# Fitting a nanobody to a RelE/ParE family toxin

This site posed a problem of mixed chemistry. Aromatic and aliphatic side chains lay among charged groups and exposed backbone, so a binder had to cover greasy surface without stranding polar atoms. The target was a bacterial RelE/ParE family toxin from a type II toxin-antitoxin system, and the binder was a nanobody. All structures and outcomes here were computed, with no experimental check.

Target sequence: MLNPNLSKQSAKFLRRLSKGQPKHAKQIAMKLVELVSNPRPHDCAELKGYDYLRVDVGEYRIIYTFDDTTLFVDLIGKRNDDEIYEYSNGSRNAKFLTVV

Starting nanobody: DVQLVESGGGLVQPGGSLRLSCAYSGSTSDINGVDWYRQAPGKERELVAGIRILKFGRADSTNYADSVKGRFTISRDSAKNTVYLQMNSLKPEDTAVYYCNAVIILPGGERHYWGQGTQVTVSS

Computed backbone of the complex, before any changes:
């Protein structure tokens, strides 16, 4: 059984969600309880190019990693269909997305 | 938002060395990775080296293209918000524009930030 360690962002997101959408926050908390016992459930996936794992809970996503003792919860937030945005010196360049 | 500034490119003889710098600024605490890419004229850009920045005090991890292993070293100075690419034993085929790319992982996708590039030319 792993010890959960939530990032500042993840903890803040859950606190805000608990006030506005308490049923959704409960569903995410129940998924976190599952992950501390089984960090690679059948519905997890790897993020391409990174060592992060993800699971989806309704319209939300948990992005996490783990070691032998700890579940590291890096991000919790709304899913957005895996969008990729590319920027050149802070400016978005839609044409640059296909060449570079 | 994140801004990137590459520097350190130039003209060097075969067998020489250069160190490229990628200074990043802005929302830097959210950066999950920094990669160096290169693009030679008439070729597709290619990944050269990458560094993964893990939270919770975990050590960075690095990766390299096979063509540069043993010659190039990627490193990070977190106090200076800078990633370096040390390039040793340079060859004419290393000639390219080198680009720094920073990645922020989000629950809904990814944000990639690019610098303008720095030219490296290896020639007699």
């Amino acid at each position: 059984m792993l010890n959960p360690n939530l990032s500042k962002q993840s903890a803040k997101f859950l606190r805000r969600l608990s006030k506005g959408q308490p049923k959704h926050a409960k569903q995410i908390a129940m998924k976190l309880v599952e992950l501390v016992s089984n960090p690679r459930p059948h519905d997890c996936a790897e993020l391409k190019g990174y060592d992060y794992l993800r699971v989806d809970v309704g319209e939300y996503r948990i992005i996490y990693t783990f070691d032998d003792t700890t579940l590291f919860v890096d991000l919790i937030g709304k899913r957005n269909d895996d969008e990729i945005y590319e920027y050149s010196n802070g400016s978005r360049n839609a044409k640059f997305l296909t060449v570079v | 938002d994140v801004q990137l500034v590459e520097s350190g490119g130039g003209l060097v003889q075969p067998g020489g060395s250069l160190r490229l710098s990628c200074a990043y600024s802005g929302s830097t605490s959210d950066i999950n990775g920094v990669d160096w890419y290169r693009q030679a004229p008439g070729k597709e850009r290619e990944l050269v080296a990458g560094i993964r920045i893990l939270k919770f005090g975990r050590a960075d991890s690095t990766n390299y293209a096979d063509s540069v292993k043993g010659r190039f070293t990627i490193s990070r100075d977190s106090a200076k918000n800078t990633v370096y690419l040390q390039m040793n034993s340079l060859k004419p085929e290393d000639t390219a524009v080198y680009y720094c790319n920073a990645v922020i992982i989000l629950p809904g996708g990814e944000r990639h930030y690019w610098g303008q590039g720095t030219q490296v030319t290896v020639s007699s």

Residues are numbered sequentially along each chain, rather than by an antibody scheme. Initially, the binder's CDR2 loop lay against the target's strands around F72 and D74, while its CDR3 loop paired with the target's backbone from D82 to Y87. Each round changed the reference, meaning the best design so far, beginning with this one.

## Round 1

Changing N to L at position 32, R to L at position 58 and G to L at position 108 was expected to hurt greatly. Binder N32 had hydrogen-bonded to target Y52, and binder R58 to target T65, with a salt bridge to D74. Leucine side chains can do neither. No reliable pose emerged, so the blame could not be divided.

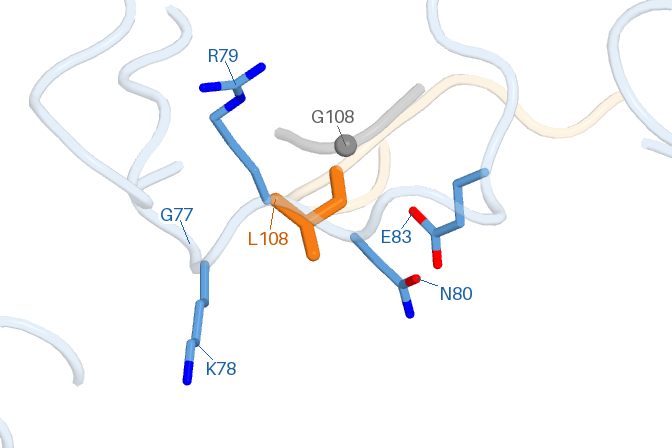
G to L at position 108 near target G77, K78, R79 and N80, with the old side chain gray, the new one orange and target residues blue. Only one of the repeated predictions is pictured each time, with dashes for its possible hydrogen bonds; the text counts only contacts that most of the models share.

## Round 2

K to F at position 55, F to R at position 56 and E to S at position 110 were together expected to hurt. Binder F56 had covered target N5, L6, S7, F72, V73 and D74. Arginine hydrogen-bonded to the first two but lost the last two, perhaps a poor trade for a broad ring. Binder F55 rested on target D74, and binder S110 kept the existing backbone bonds.

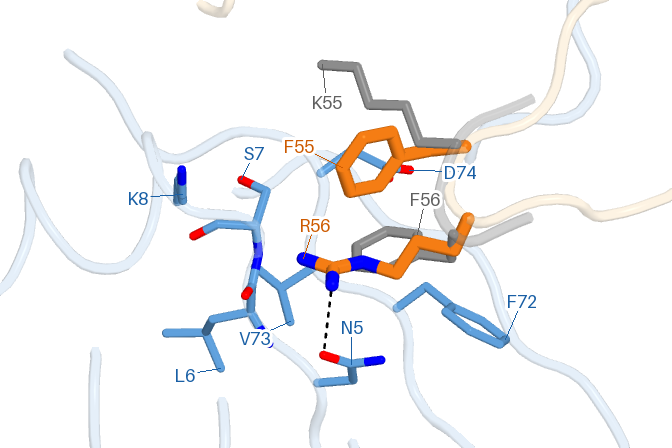
F to R at position 56 and K to F at position 55, near target N5, L6, S7, F72 and D74.

## Round 3

With G to L at position 108 and H to P at position 112, the design was expected to suffer badly. Both binder positions lost their backbone pairing, 108 with target D82 and E83, and 112 with target Y85 and Y87, and the pose shifted. Proline lacks an amide hydrogen, which plausibly interrupted the pairing.

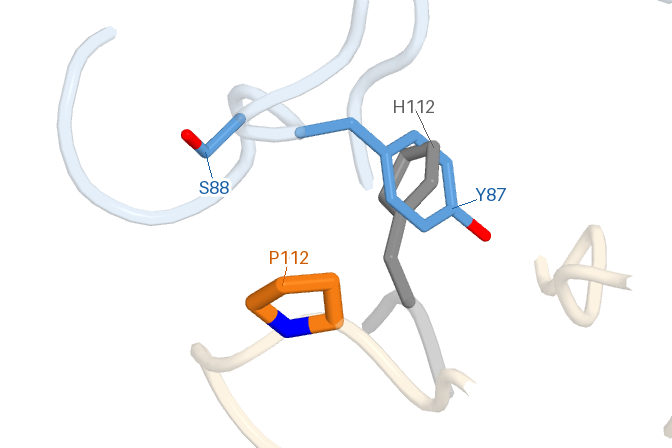
H to P at position 112 near target Y87 and S88, with the old binder laid onto the new pose.

## Round 4

P to A at position 107, G to D at position 108 and Y to Q at position 113 were expected to hurt severely. Binder A107 lost proline's contact with target L75. Binder D108 lost the backbone bond to target D82 and brought negative charge to an already acidic stretch, a possible penalty. A new hydrogen bond from binder Q113 to target N89 apparently did not compensate.

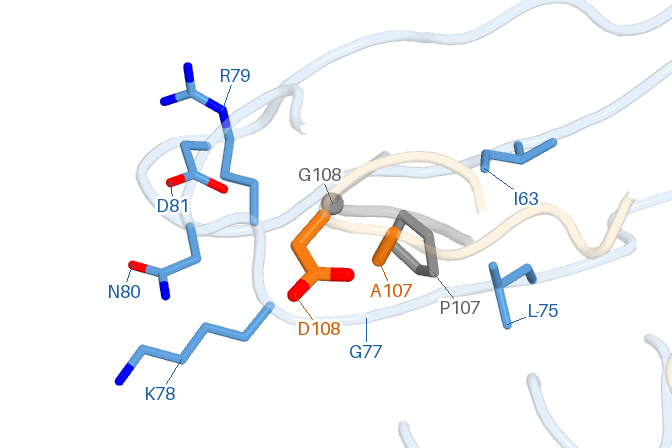
P to A at position 107 and G to D at position 108, near target L75, G77, N80 and D81.

## Round 5

The combination of L to Y at position 54, F to Q at position 56 and R to F at position 111 was expected to hurt. Binder Y54 gained a hydrogen bond to target D51, and binder F111 reached target Y85. However, binder Q56 touched only target S7 and F72, and binder G108 lost its backbone bonds. Reduced coverage at 56 was again a suspect.

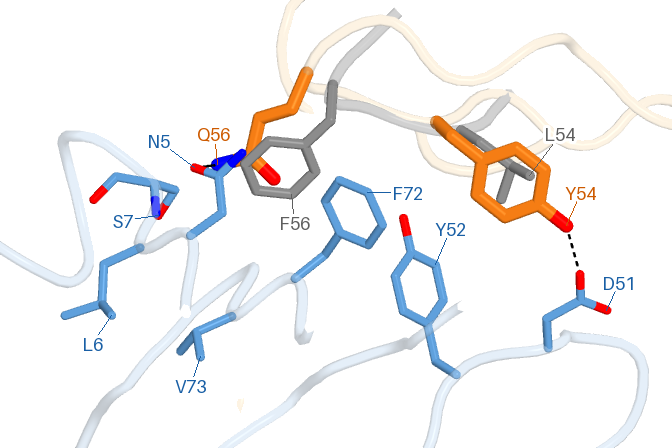
F to Q at position 56 and L to Y at position 54, near target S7, D51, Y52 and F72.

## Round 6

N to T at position 32 and P to K at position 107 were also expected to hurt. Binder T32 only grazed target Y52, where asparagine had hydrogen-bonded. Binder K107 formed a salt bridge with target D82 but gave up target L75 and the backbone bond to R61, while its neighbour G108 came unpaired. The rigid proline may have held this turn in shape.

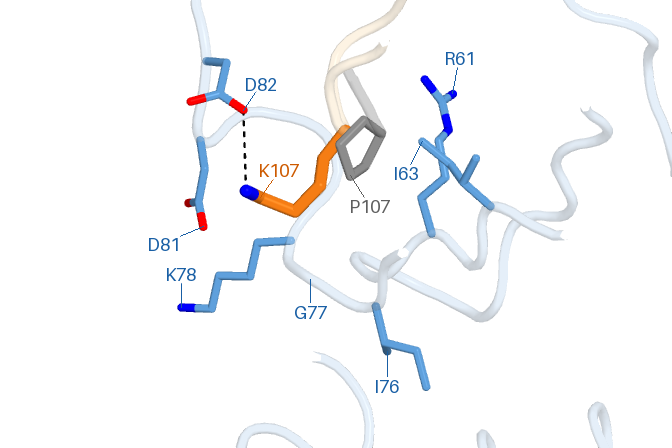
P to K at position 107, near target R61, G77, D81 and D82.

## Round 7

D to S at position 30, G to A at position 33 and L to R at position 54 were expected to make little difference. In a different pose, binder S30, previously out of contact, hydrogen-bonded to target Y52 and D74. Binder R54 formed a salt bridge with target D51, while binder A33 made no lasting contact. The new polar bonds brought no net gain, and the starting design remained the reference.

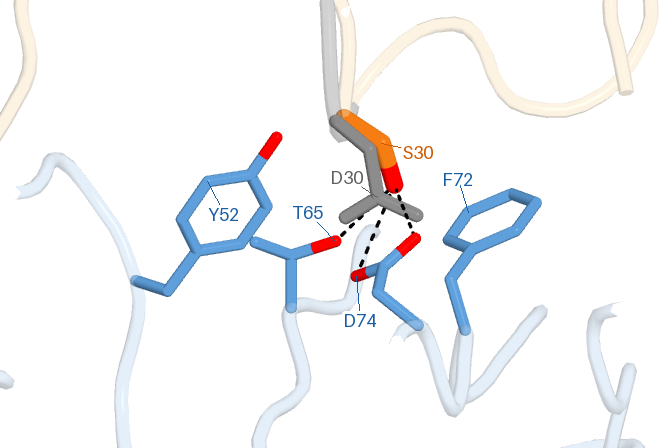
D to S at position 30 near target Y52 and D74, with the old binder laid onto the new pose.

## Round 8

Changing I to L at position 53, R to L at position 58 and G to Y at position 108 was expected to hurt a great deal. Binder Y108 found new surface on target Y60, R61, K78 and R79. Meanwhile, binder L53 lost a faint contact with target Y52, and binder L58 surrendered arginine's bonds to target T65 and D74. Those losses may have outweighed the ring's gains.

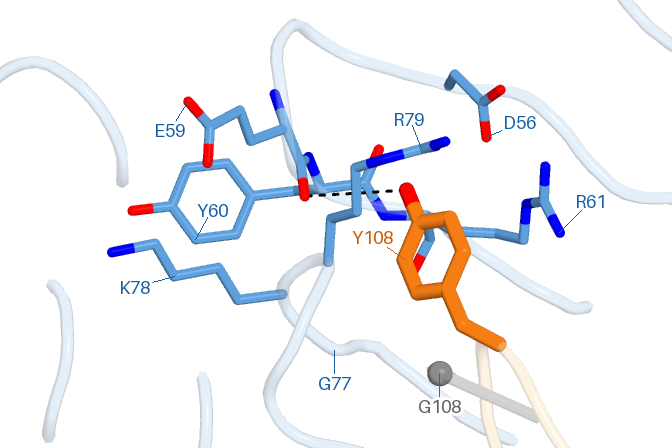
G to Y at position 108, near target Y60, R61, K78 and R79.

## Round 9

Heavy damage was expected from F to S at position 56 with R to L at position 58. No dependable pose was found. Both original side chains had contacted target F72 and D74, so the pair of changes probably dismantled the binder's hold on that strand.

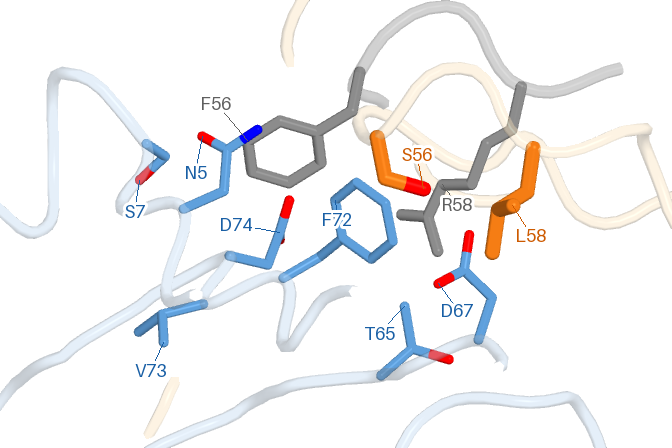
F to S at position 56 and R to L at position 58, near target T65, F72, V73 and D74.

## Round 10

G to I at position 109 and E to L at position 110 were expected to help, and both entered the reference. Where glycine had hardly made contact, binder I109 lay against target D82, E83, E86, L97 and V99. Binder L110 exchanged backbone pairing with target E83 and Y85 for pairing with T98, and pressed against target Y50 and V100.

As the pose shifted, binder G108 and H112 paired with target V100 and F96. CDR3 now followed the target's largely hydrophobic C-terminal strand, which plausibly suited the two aliphatic side chains.

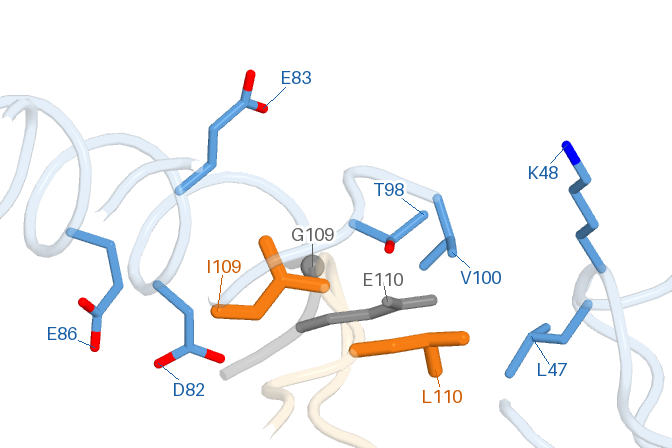
E to L at position 110 and G to I at position 109, near target D82, E86, T98 and V100.

## Round 11

R to I at position 52, I to D at position 105 and R to K at position 111 were expected to hurt sharply. Binder I52 lost arginine's hydrogen bond to the backbone of target G49, and binder K111 lost the salt bridge to target E86. Binder I105 had nestled among target L47, Y50, Y52 and L75, an unlikely home for a charge. In a different pose, aspartate sat by target F96 and L97 instead.

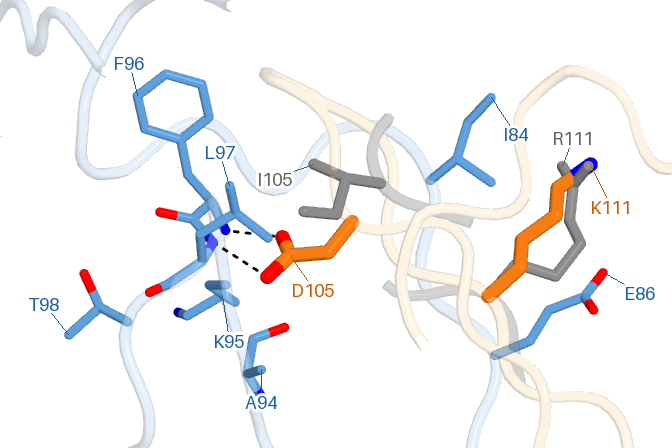
I to D at position 105 and R to K at position 111 near target E86, F96 and L97, with the old binder laid onto the new pose.

## Round 12

Pairing K to R at position 55 with R to I at position 111 was expected to hurt greatly. Binder R55 replaced a hydrogen bond to the backbone of target D74 with a salt bridge. Binder I111 left target E86 for Y85 and Y87. The pose shifted, breaking the bonds from binder P107 to target R61 and binder G108 to target V100. That disturbance may have mattered more than either side chain's own contacts.

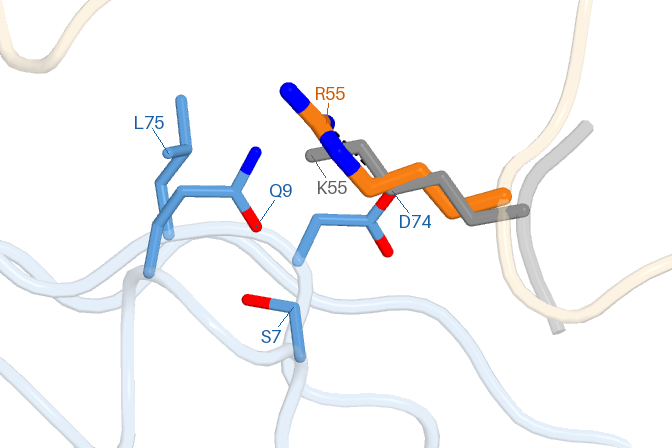
K to R at position 55, near target D74 and L75.

## Round 13

D to S at position 30, G to F at position 108 and R to I at position 111 were expected to help, and all were carried forward. Binder F108 added contacts with target R61, K78 and R79, whose long carbon stems can support a ring, and its backbone bonded to target D82 and V99. Binder I111 now met target F96, while binder S30 stayed out of contact. The ring may have steadied the loop, though its effect was not isolated.

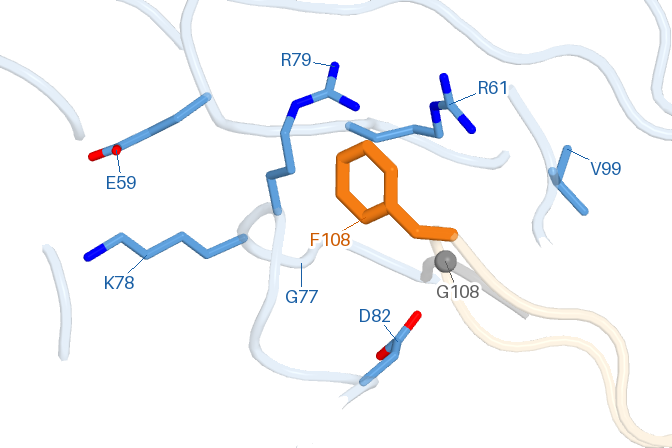
G to F at position 108, near target R61, K78, R79, D82 and V99.

## Round 14

G to A at position 33, L to R at position 54 and K to R at position 55 were expected to help, giving a new reference. Binder A33 gained contact with target Y50, and binder R54 had no stable partner. Binder R55 again reached target L75 and formed a salt bridge with D74, while binder F108 and L110 paired with target V100 and T98. All three changes had appeared in rounds that brought no gain, so their value seemed to depend on the surrounding design.

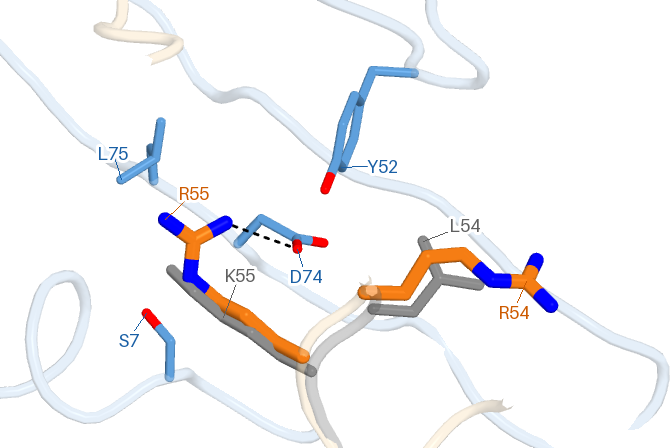
K to R at position 55 and L to R at position 54, near target Y52, D74 and L75.

## Round 15

I to V at position 53, F to Y at position 108 and L to Y at position 110 were expected to hurt badly. No trustworthy pose remained to explain why. Binder I53 had only brushed target Y52, whereas binder F108 and L110 had been well surrounded, so added hydroxyls or bulk there may have fitted poorly.

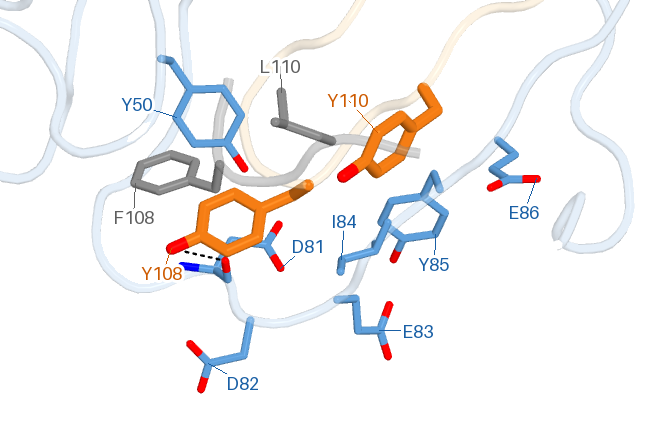
F to Y at position 108 and L to Y at position 110, near target Y50, D82, E83 and Y85.

## Round 16

Reverting F to G at position 108 and L to E at position 110 was expected to hurt severely. In a different pose, binder G108 lost steady contact, and binder E110 left target Y50, T98 and V100 for Y85 and Y87. This supported the importance of the two hydrophobic residues as a pair.

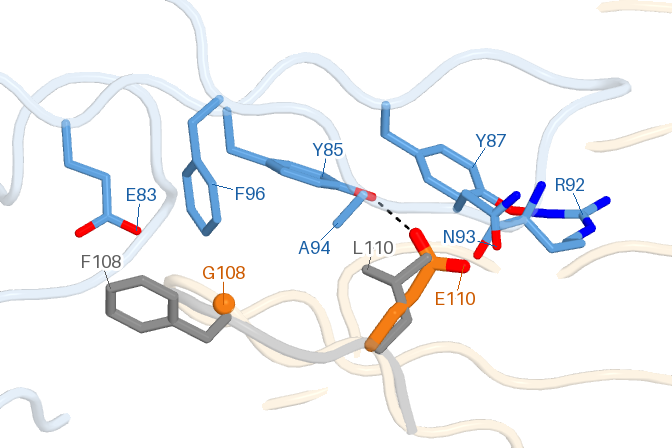
F to G at position 108 and L to E at position 110 near target Y85 and Y87, with the old binder laid onto the new pose.

## Round 17

S to A at position 27 and I to V at position 109 were expected to have little effect, and neither was kept. Binder position 27 made no steady contact either way. Binder V109 still touched target D82 and exchanged L97 for F96, suggesting that a smaller branched side chain could serve.

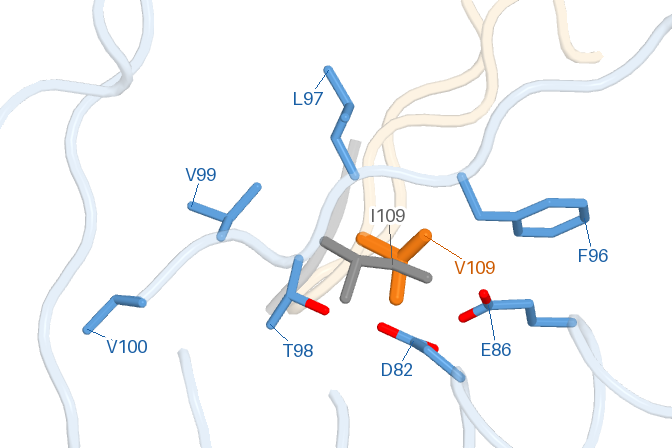
I to V at position 109, near target D82, F96 and L97.

## The final design and what the target wanted

The best design came from round 14 and combined its changes with those of rounds 10 and 13. It was predicted to be far better than the start, with a confidently modelled interface.

Final nanobody: DVQLVESGGGLVQPGGSLRLSCAYSGSTSSINAVDWYRQAPGKERELVAGIRIRRFGRADSTNYADSVKGRFTISRDSAKNTVYLQMNSLKPEDTAVYYCNAVIILPFILIHYWGQGTQVTVSS

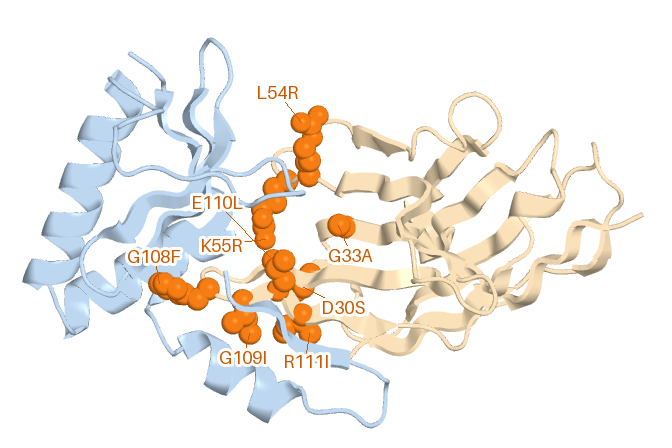
The final complex, with the target pale blue, the binder pale orange and side chains differing from the start as orange spheres.

The predictions favored a hydrophobic CDR3 paired with the backbone of the target's C-terminal segment, A94 to V100. This meant phenylalanine at binder 108 against target R61, K78 and R79, isoleucine or valine at 109, and leucine at 110 against target Y50 and V100. Binder I105 covered target Y50 and Y52, and binder P107 sat on target L75 and G77.

In CDR2, they favored binder F56 across the target's N5 to S7 and F72 to D74 patch. Arginines supplied the polar contacts: binder R52 with target G49, binder R58 with target T65, and, in the later design, binder R55 with target D74.

They disfavored designs with polar replacements at binder 56, leucine at 58, charge at 105 or 107, proline at 112, or leucine, aspartate or tyrosine at 108. Because changes always came in groups, these preferences remained inferences, and a new salt bridge was no guarantee of a better predicted design.